# Designing an antibody against a Lachnospiraceae transcriptional regulator

How does one binder satisfy both charged helices and a greasy stretch beside them? That is the problem posed by this site on the C-terminal domain of a Lachnospiraceae transcriptional regulatory protein. Every structure and outcome here is a computer prediction, untested by experiment.

Target sequence: MVLKRNPEERYMVGELTLYPDRKQVFTGKTEISLTAKEYQLLEYLMRNQGQVLTKENILETIWGVDGQFVVDNTVSVTINRLRRKIEPDGERQGYIQNVFGLGYRIGEKER

Starting antibody Fv, heavy (VH) and light (VL): VH: QVQLLQSGAELVRPGSSVKISCKASGYDLLDYDMHWVKQRPGQGLEWIGQIIPILDETHYNGNFRDKATLTADKSSSTAYMHLSSLTSEDSAVYFCARFDDDGPYLDYWGQGTLVTVSA VL: DIQMTQSPASLSVSVGETVTITCRASENINGHLIWYQQKQGKSPQLLVYATSKLADGVPSRFSGSGSGTQYSLKINSLQSEDFGSYYCQHSKSIPYTFGAGTKLEIK

A model of the two together, with the target as the first chain:
Amino acid sequence: MVLKRNPEERYMVGELTLYPDRKQVFTGKTEISLTAKEYQLLEYLMRNQGQVLTKENILETIWGVDGQFVVDNTVSVTINRLRRKIEPDGERQGYIQNVFGLGYRIGEKER
Amino acid sequence: QVQLLQSGAELVRPGSSVKISCKASGYDLLDYDMHWVKQRPGQGLEWIGQIIPILDETHYNGNFRDKATLTADKSSSTAYMHLSSLTSEDSAVYFCARFDDDGPYLDYWGQGTLVTVSA
Amino acid sequence: DIQMTQSPASLSVSVGETVTITCRASENINGHLIWYQQKQGKSPQLLVYATSKLADGVPSRFSGSGSGTQYSLKINSLQSEDFGSYYCQHSKSIPYTFGAGTKLEIK
Repeated sequence: MVLKRNPEERYMVGELTLYPDRKQVFTGKTEISLTAKEYQLLEYLMRNQGQVLTKENILETIWGVDGQFVVDNTVSVTINRLRRKIEPDGERQGYIQNVFGLGYRIGEKER
Repeated sequence: QVQLLQSGAELVRPGSSVKISCKASGYDLLDYDMHWVKQRPGQGLEWIGQIIPILDETHYNGNFRDKATLTADKSSSTAYMHLSSLTSEDSAVYFCARFDDDGPYLDYWGQGTLVTVSA
Repeated sequence: DIQMTQSPASLSVSVGETVTITCRASENINGHLIWYQQKQGKSPQLLVYATSKLADGVPSRFSGSGSGTQYSLKINSLQSEDFGSYYCQHSKSIPYTFGAGTKLEIK
């Protein structure tokens, strides 16, 4: 029996590509270096592309039980650090969008 | 290897000001917050405030709001604290320390900068 | 602002003894408590965070506990390298104040 080679699992938004098996992220051809929390957050957002993820969803999923001990702005600083690394300078809107009063969403720019 | 290297000791007169630097190496300044802590001779630790470079935000202990000003220069990977209108009460060792949100805690500390205010 | 009341202010003890240092917060801090050790002439070093988690490299003779407003750091079988000052800090809300410290001296 010959095993069929499947394509490597990946998630894509615009020019971003995330390879979960390798724990690697690219914008176009350039690899982006992320901290462990930034990578986990990006993967979580990309696996749920288009869905609004609340601060509470993010804390529970990325920090687990440790989320009860973080400072109030931990999610927002992690989001902003991630944005700086994945989004082109000068863009009015990037991939990660604030949904005011609710949370965050990843997707291509809306016009 | 993470290191926070502070500027050298200062001997200054009352009413003057001083600017202490904290050069960060071994990590990206934008990935962490920087806190500042005062320790008077033989006394405990007193939290002065923080700078959050990624957000361009500063927050202060109310006791220091008219005393300390925190800034950061991304291009030189250096955080600064400016202390104004110095009195003998400001004579202390001042530390910068990196704040890790994943703790949370202050994980790396500078070596301290002694400020002596002498008439 | 949340006030941290740390006790005792100082303590003279012998090697091998068990020591408990306490911090009381003026309001509920929900386990947002950190402990530091500072040896004379040195910068503080992280010991315990999130009430009870030991930082890397911290010996198991150290333990943290507590909830609500009441927290403790315990040192079992004190060693000679454990002498120095100990500080709690809360991370509940700005300002992130410290306790006044506990100086641990050799008897």

Numbering is sequential along each chain. At the start, heavy D28, D31, D33 and D101 form salt bridges with the target's basic cluster of R81, R84 and K85. The third heavy loop and the light chain meet target F69, V70 and V71. Each candidate makes one edit to the best design so far.

## Heavy I52Y

Heavy I52, in CDR-H2, grazes target N73 and V77. Is I52Y predicted to improve on the starting design?

Result: No, it is a large step backward. The model finds no reliable binding pose. Tyrosine's long, rigid ring may not fit where the more compact isoleucine sits.

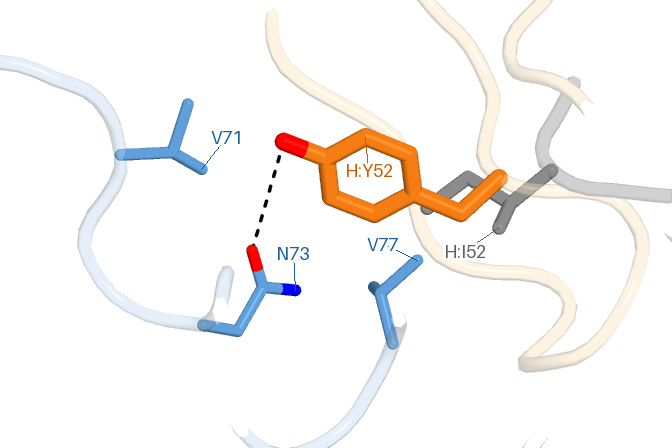
Heavy I52Y beside target V71, N73 and V77, with the old side chain gray, the new one orange and target residues blue. These views use one predicted model apiece and draw its polar contacts as dashes; the text follows the consensus of the predictions, so the two can differ.

## Light N30F

Light N30, in CDR-L1, only brushes target Q68 and F69. What is your verdict on N30F: is predicted binding tighter, looser or the same?

Result: Much looser, by prediction. The complex can no longer be placed with confidence. Such faint contacts do not explain the loss, though asparagine may help shape its own loop.

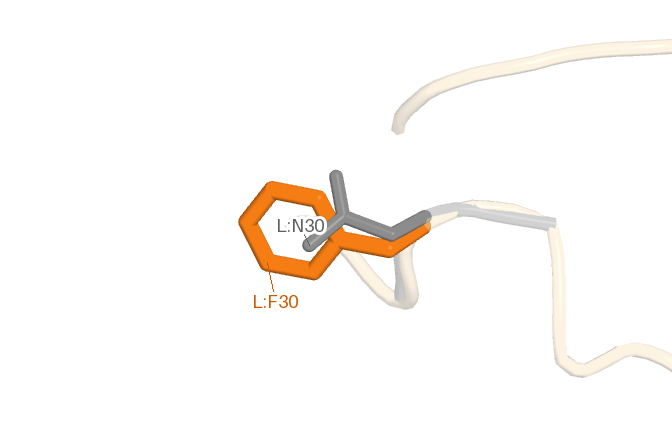
Light N30F laid onto the earlier design's pose, with no target residue near enough to draw.

## Light A50L

Light A50, in CDR-L2, rests against target F69. If A50L were the only difference, would predicted binding stay the same?

Result: No, it falls sharply. No dependable pose emerges. Alanine already reaches the target's ring, so leucine probably needs more room than there is.

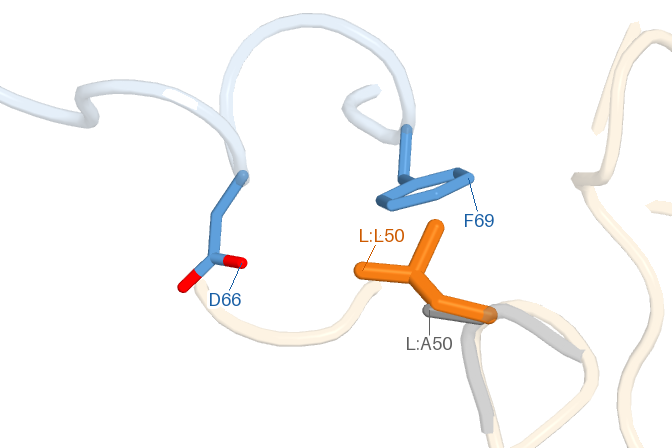
Light A50L laid onto the earlier design's pose, with target D66 and F69.

## Light S91A

Light S91, in CDR-L3, lies just within reach of target F69 and V71. Does S91A reduce predicted binding?

Result: Yes, greatly. The binding arrangement becomes uncertain. The edit trims away only a hydroxyl, and serine's marginal contacts offer no clear explanation.

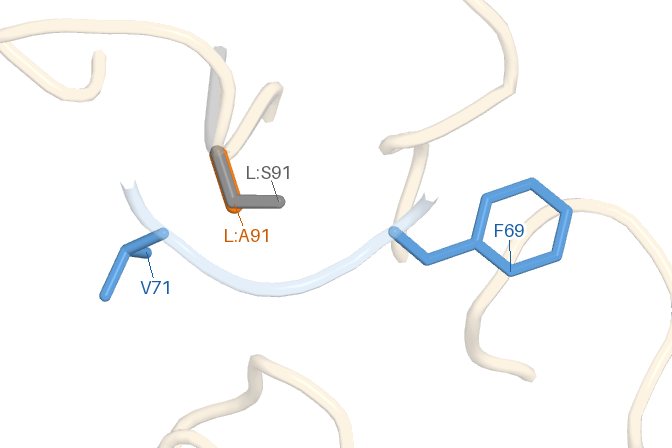
Light S91A laid onto the earlier design's pose, with target F69 and V71.

## Heavy I54Q

Heavy I54, in CDR-H2, lies against target V77, N80, R81 and R84. Would you expect I54Q to be an improvement?

Result: No, it is predicted to be far worse. The model cannot settle on a pose. Arginines have hydrocarbon stems beneath their charged tips, and isoleucine probably covers these and target V77 better than a polar, flexible glutamine can.

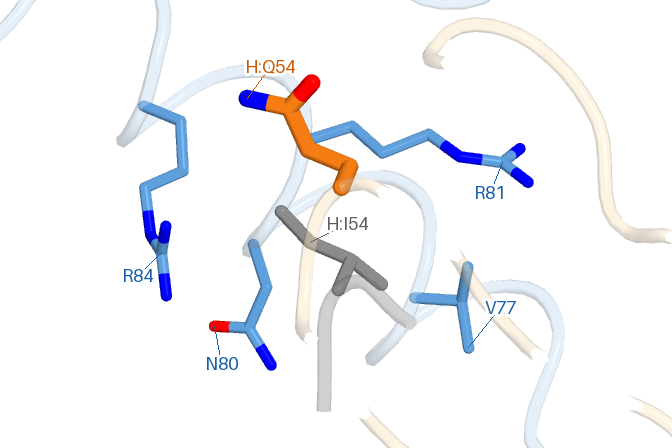
Heavy I54Q with target V77, N80, R81 and R84.

## Heavy D101N

Heavy D101, in CDR-H3, forms a salt bridge with target R81. Is D101N predicted to bind more tightly, more loosely or the same?

Result: More tightly, by prediction, and it becomes the best design so far. Asparagine holds target R81 through a hydrogen bond instead. That arginine already has an acidic partner in heavy D33, so a neutral amide may keep a useful contact while avoiding the cost of burying another charge.

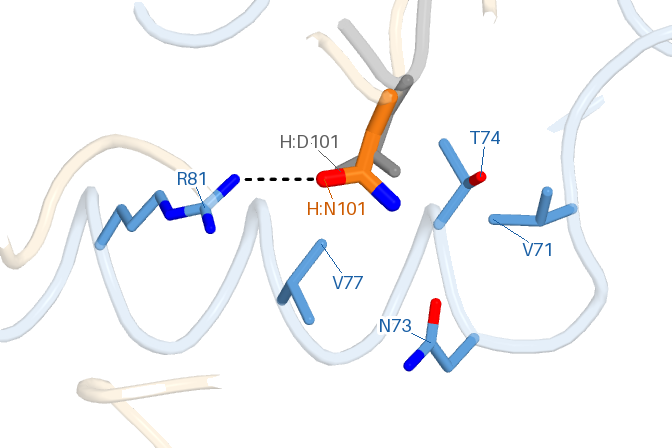
Heavy D101N with target V71, N73, T74, V77 and R81.

## Light G31A

With heavy D101N carried forward, consider light G31, in CDR-L1, which skims target F69. Would G31A leave predicted binding unchanged?

Result: Yes, roughly, and glycine stays. The added methyl group does settle against target F69, but this small contact seems to add little.

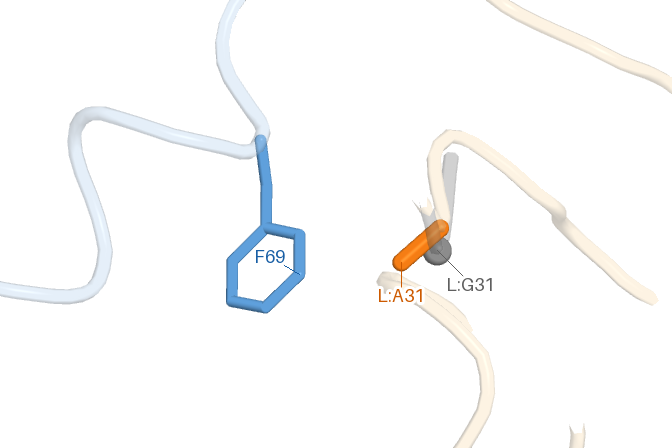
Light G31A with target F69.

## Heavy Y32D

Heavy Y32, in CDR-H1, makes glancing contact with target R81. Does Y32D weaken predicted binding?

Result: Yes, it does. Aspartate also only grazes the arginine and forms no salt bridge. The edit probably gives up a supporting ring while adding an unpaired charge between heavy D31 and D33.

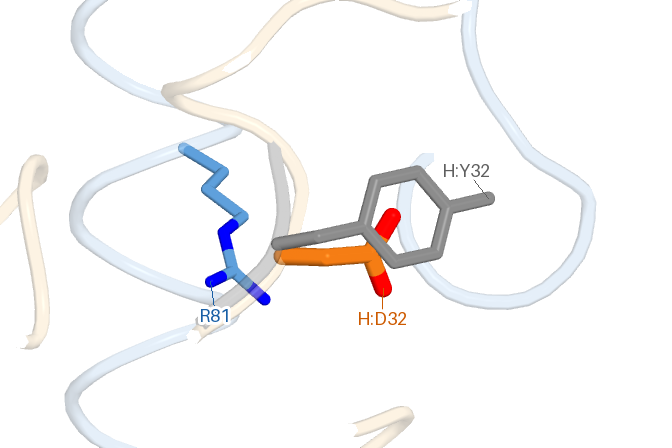
Heavy Y32D with target R81.

## Light H32Y

Light H32, in CDR-L1, hydrogen-bonds to the backbone of target Q68 and F69 and leans on F69. Is H32Y predicted to beat the best design so far?

Result: No, it falls far behind. Yet tyrosine bonds to the backbone of target Q68 and V70 and presses against Q68, F69 and V70, while heavy N101 gains a hydrogen bond to target N73. These contacts do not account for the drop, although the larger ring may strain the fit.

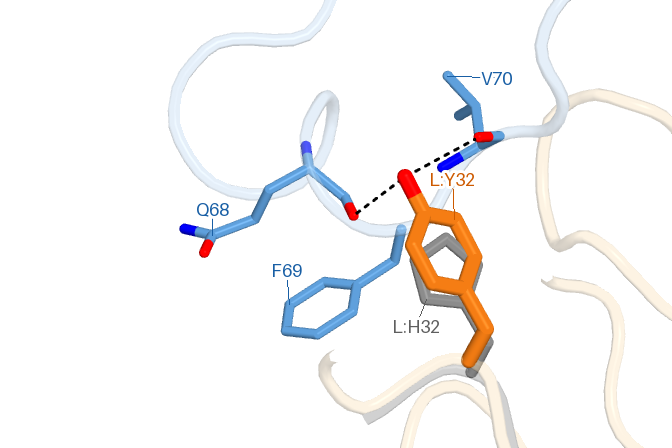
Light H32Y with target Q68, F69 and V70.

## Heavy F99L

Heavy F99, in CDR-H3, sits against target V71. How do you call the predicted binding of F99L: tighter, looser or the same?

Result: Far looser in the prediction. No convincing pose remains. Leucine is also hydrophobic, so phenylalanine's size and flat shape probably matter, whether for covering the valine or for bracing its own loop.

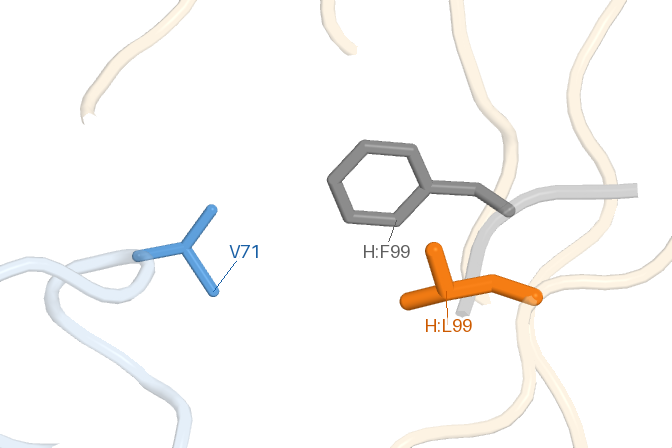
Heavy F99L with target V71.

## Heavy L30F

Heavy L30, in CDR-H1, rests on target R84, and its backbone hydrogen-bonds to target R81. With L30F as the only difference, would predicted binding hold steady?

Result: Yes, it is about the same, so leucine remains. Phenylalanine keeps both contacts. The backbone bond needs no particular side chain, and either residue seems able to cover target R84.

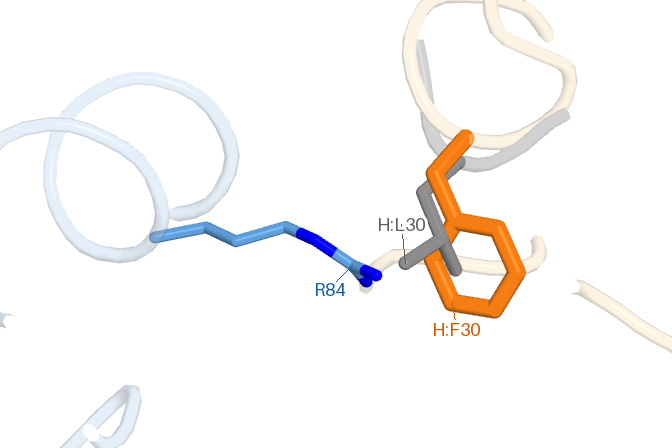
Heavy L30F with target R84.

## Light H32F

Return to light H32, with its contact on target F69 and its hydrogen bonds to the target backbone. Does H32F lower predicted binding?

Result: Yes, severely. The model offers no trustworthy pose. Phenylalanine's ring cannot form those hydrogen bonds, but tyrosine makes backbone bonds and also fares badly. The site probably needs histidine's particular combination of small ring and polar atoms.

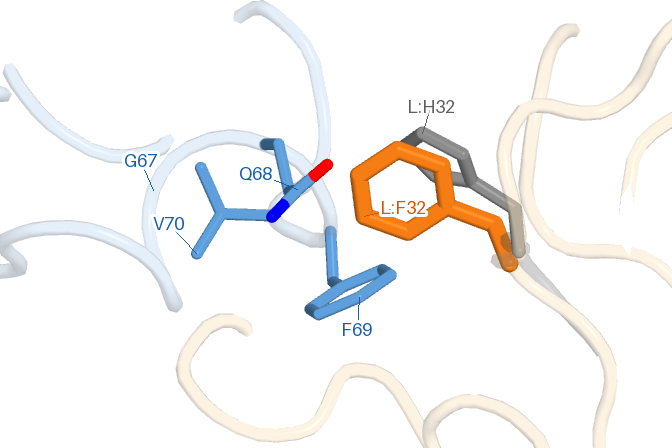
Light H32F laid onto the earlier design's pose, with target G67, Q68, F69 and V70.

## Light S91L

Light S91 has only marginal contact with target F69 and V71. Is S91L predicted to improve on the best design so far?

Result: Yes, and it joins heavy D101N in the new best design so far. Leucine itself only brushes target V71. Elsewhere, heavy N101 gains a hydrogen bond to target T74, and heavy P104 loses its contact with target V71.

Both alanine and leucine lack serine's hydroxyl, so its removal alone cannot explain their opposite outcomes. Leucine may fill space that alanine leaves empty, nudging CDR-H3 into a better position.

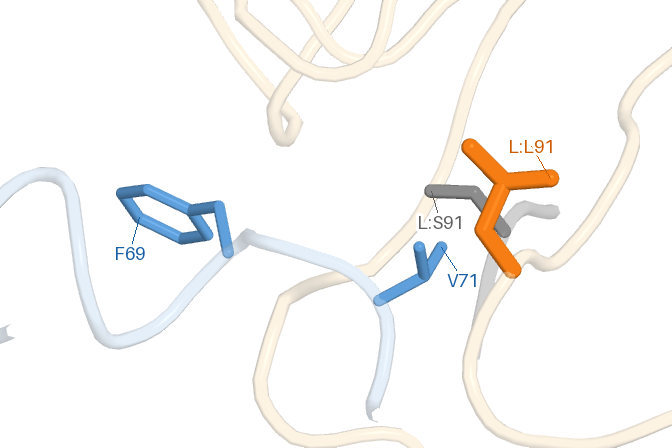
Light S91L with target F69 and V71.

## Heavy L30W

Heavy L30 still lies on target R84 and bonds through its backbone to target R81. With L30W, is predicted binding tighter, looser or the same?

Result: Predicted binding is about the same, and the edit is not kept. Tryptophan preserves both contacts, as phenylalanine does. This position apparently has room for bulk but gains nothing from it.

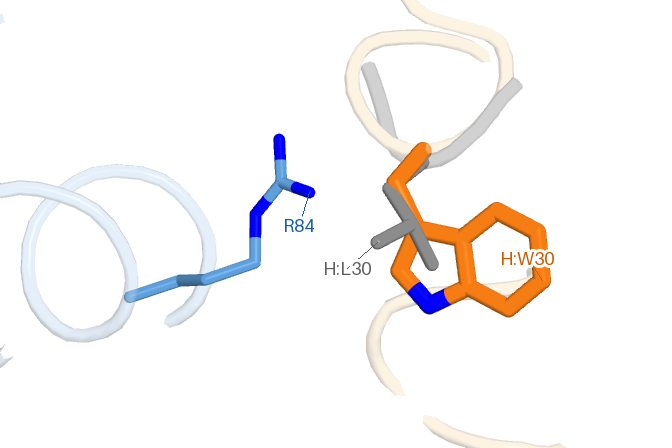
Heavy L30W with target R84.

## Light Y96L

Light Y96, in CDR-L3, just reaches target V71. Would predicted binding stay the same with Y96L?

Result: No, it drops steeply. Leucine grazes target V70 instead, heavy N101 loses its hydrogen bonds to target T74 and R81, and heavy P104 comes off target V70. These losses suggest that tyrosine supports the neighboring heavy loop.

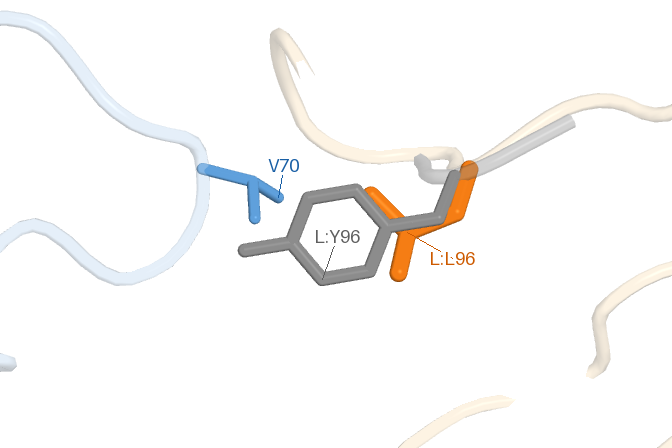
Light Y96L with target V70, the old binder laid onto the new pose.

## The resulting design

The best design overall carries heavy D101N and light S91L. It is predicted to bind far better than the start, with a confidently modelled interface.

Final sequence: VH: QVQLLQSGAELVRPGSSVKISCKASGYDLLDYDMHWVKQRPGQGLEWIGQIIPILDETHYNGNFRDKATLTADKSSSTAYMHLSSLTSEDSAVYFCARFDNDGPYLDYWGQGTLVTVSA VL: DIQMTQSPASLSVSVGETVTITCRASENINGHLIWYQQKQGKSPQLLVYATSKLADGVPSRFSGSGSGTQYSLKINSLQSEDFGSYYCQHLKSIPYTFGAGTKLEIK

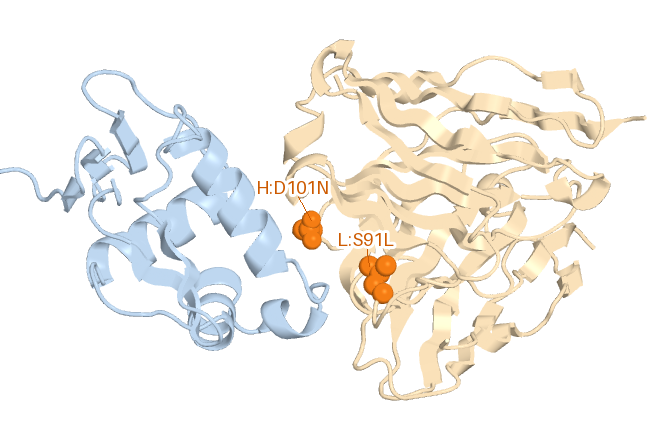
The whole final complex, with the target pale blue, the binder pale orange and the side chains that differ from the start shown as orange spheres.

## What this target wants

At the basic cluster, the favored design pairs heavy D28, D31 and D33 with target R84, K85 and R81, respectively, though none of these three acids is varied here. The predictions prefer a neutral amide at heavy 101, bonding to target T74 and R81, and hydrophobic isoleucine at heavy 54, lying along the helix beside heavy L55. Heavy 30 accepts leucine, phenylalanine or tryptophan about equally.

Around target F69, V70 and V71, the predictions favor an exact fit: phenylalanine at heavy 99, histidine at light 32 and small alanine at light 50. Heavy P104 adds packing, and light K53 pairs with target D66. Leucine at light 91 and tyrosine at light 96 are favored too, probably because they position CDR-H3.

The predictions argue against an extra acid at heavy 32, bulky rings at heavy 52 or light 30, and larger side chains at light 32 or 50. They also warn against treating a lightly touching residue as free to change, or assuming that a design with more contacts will be predicted to bind more tightly.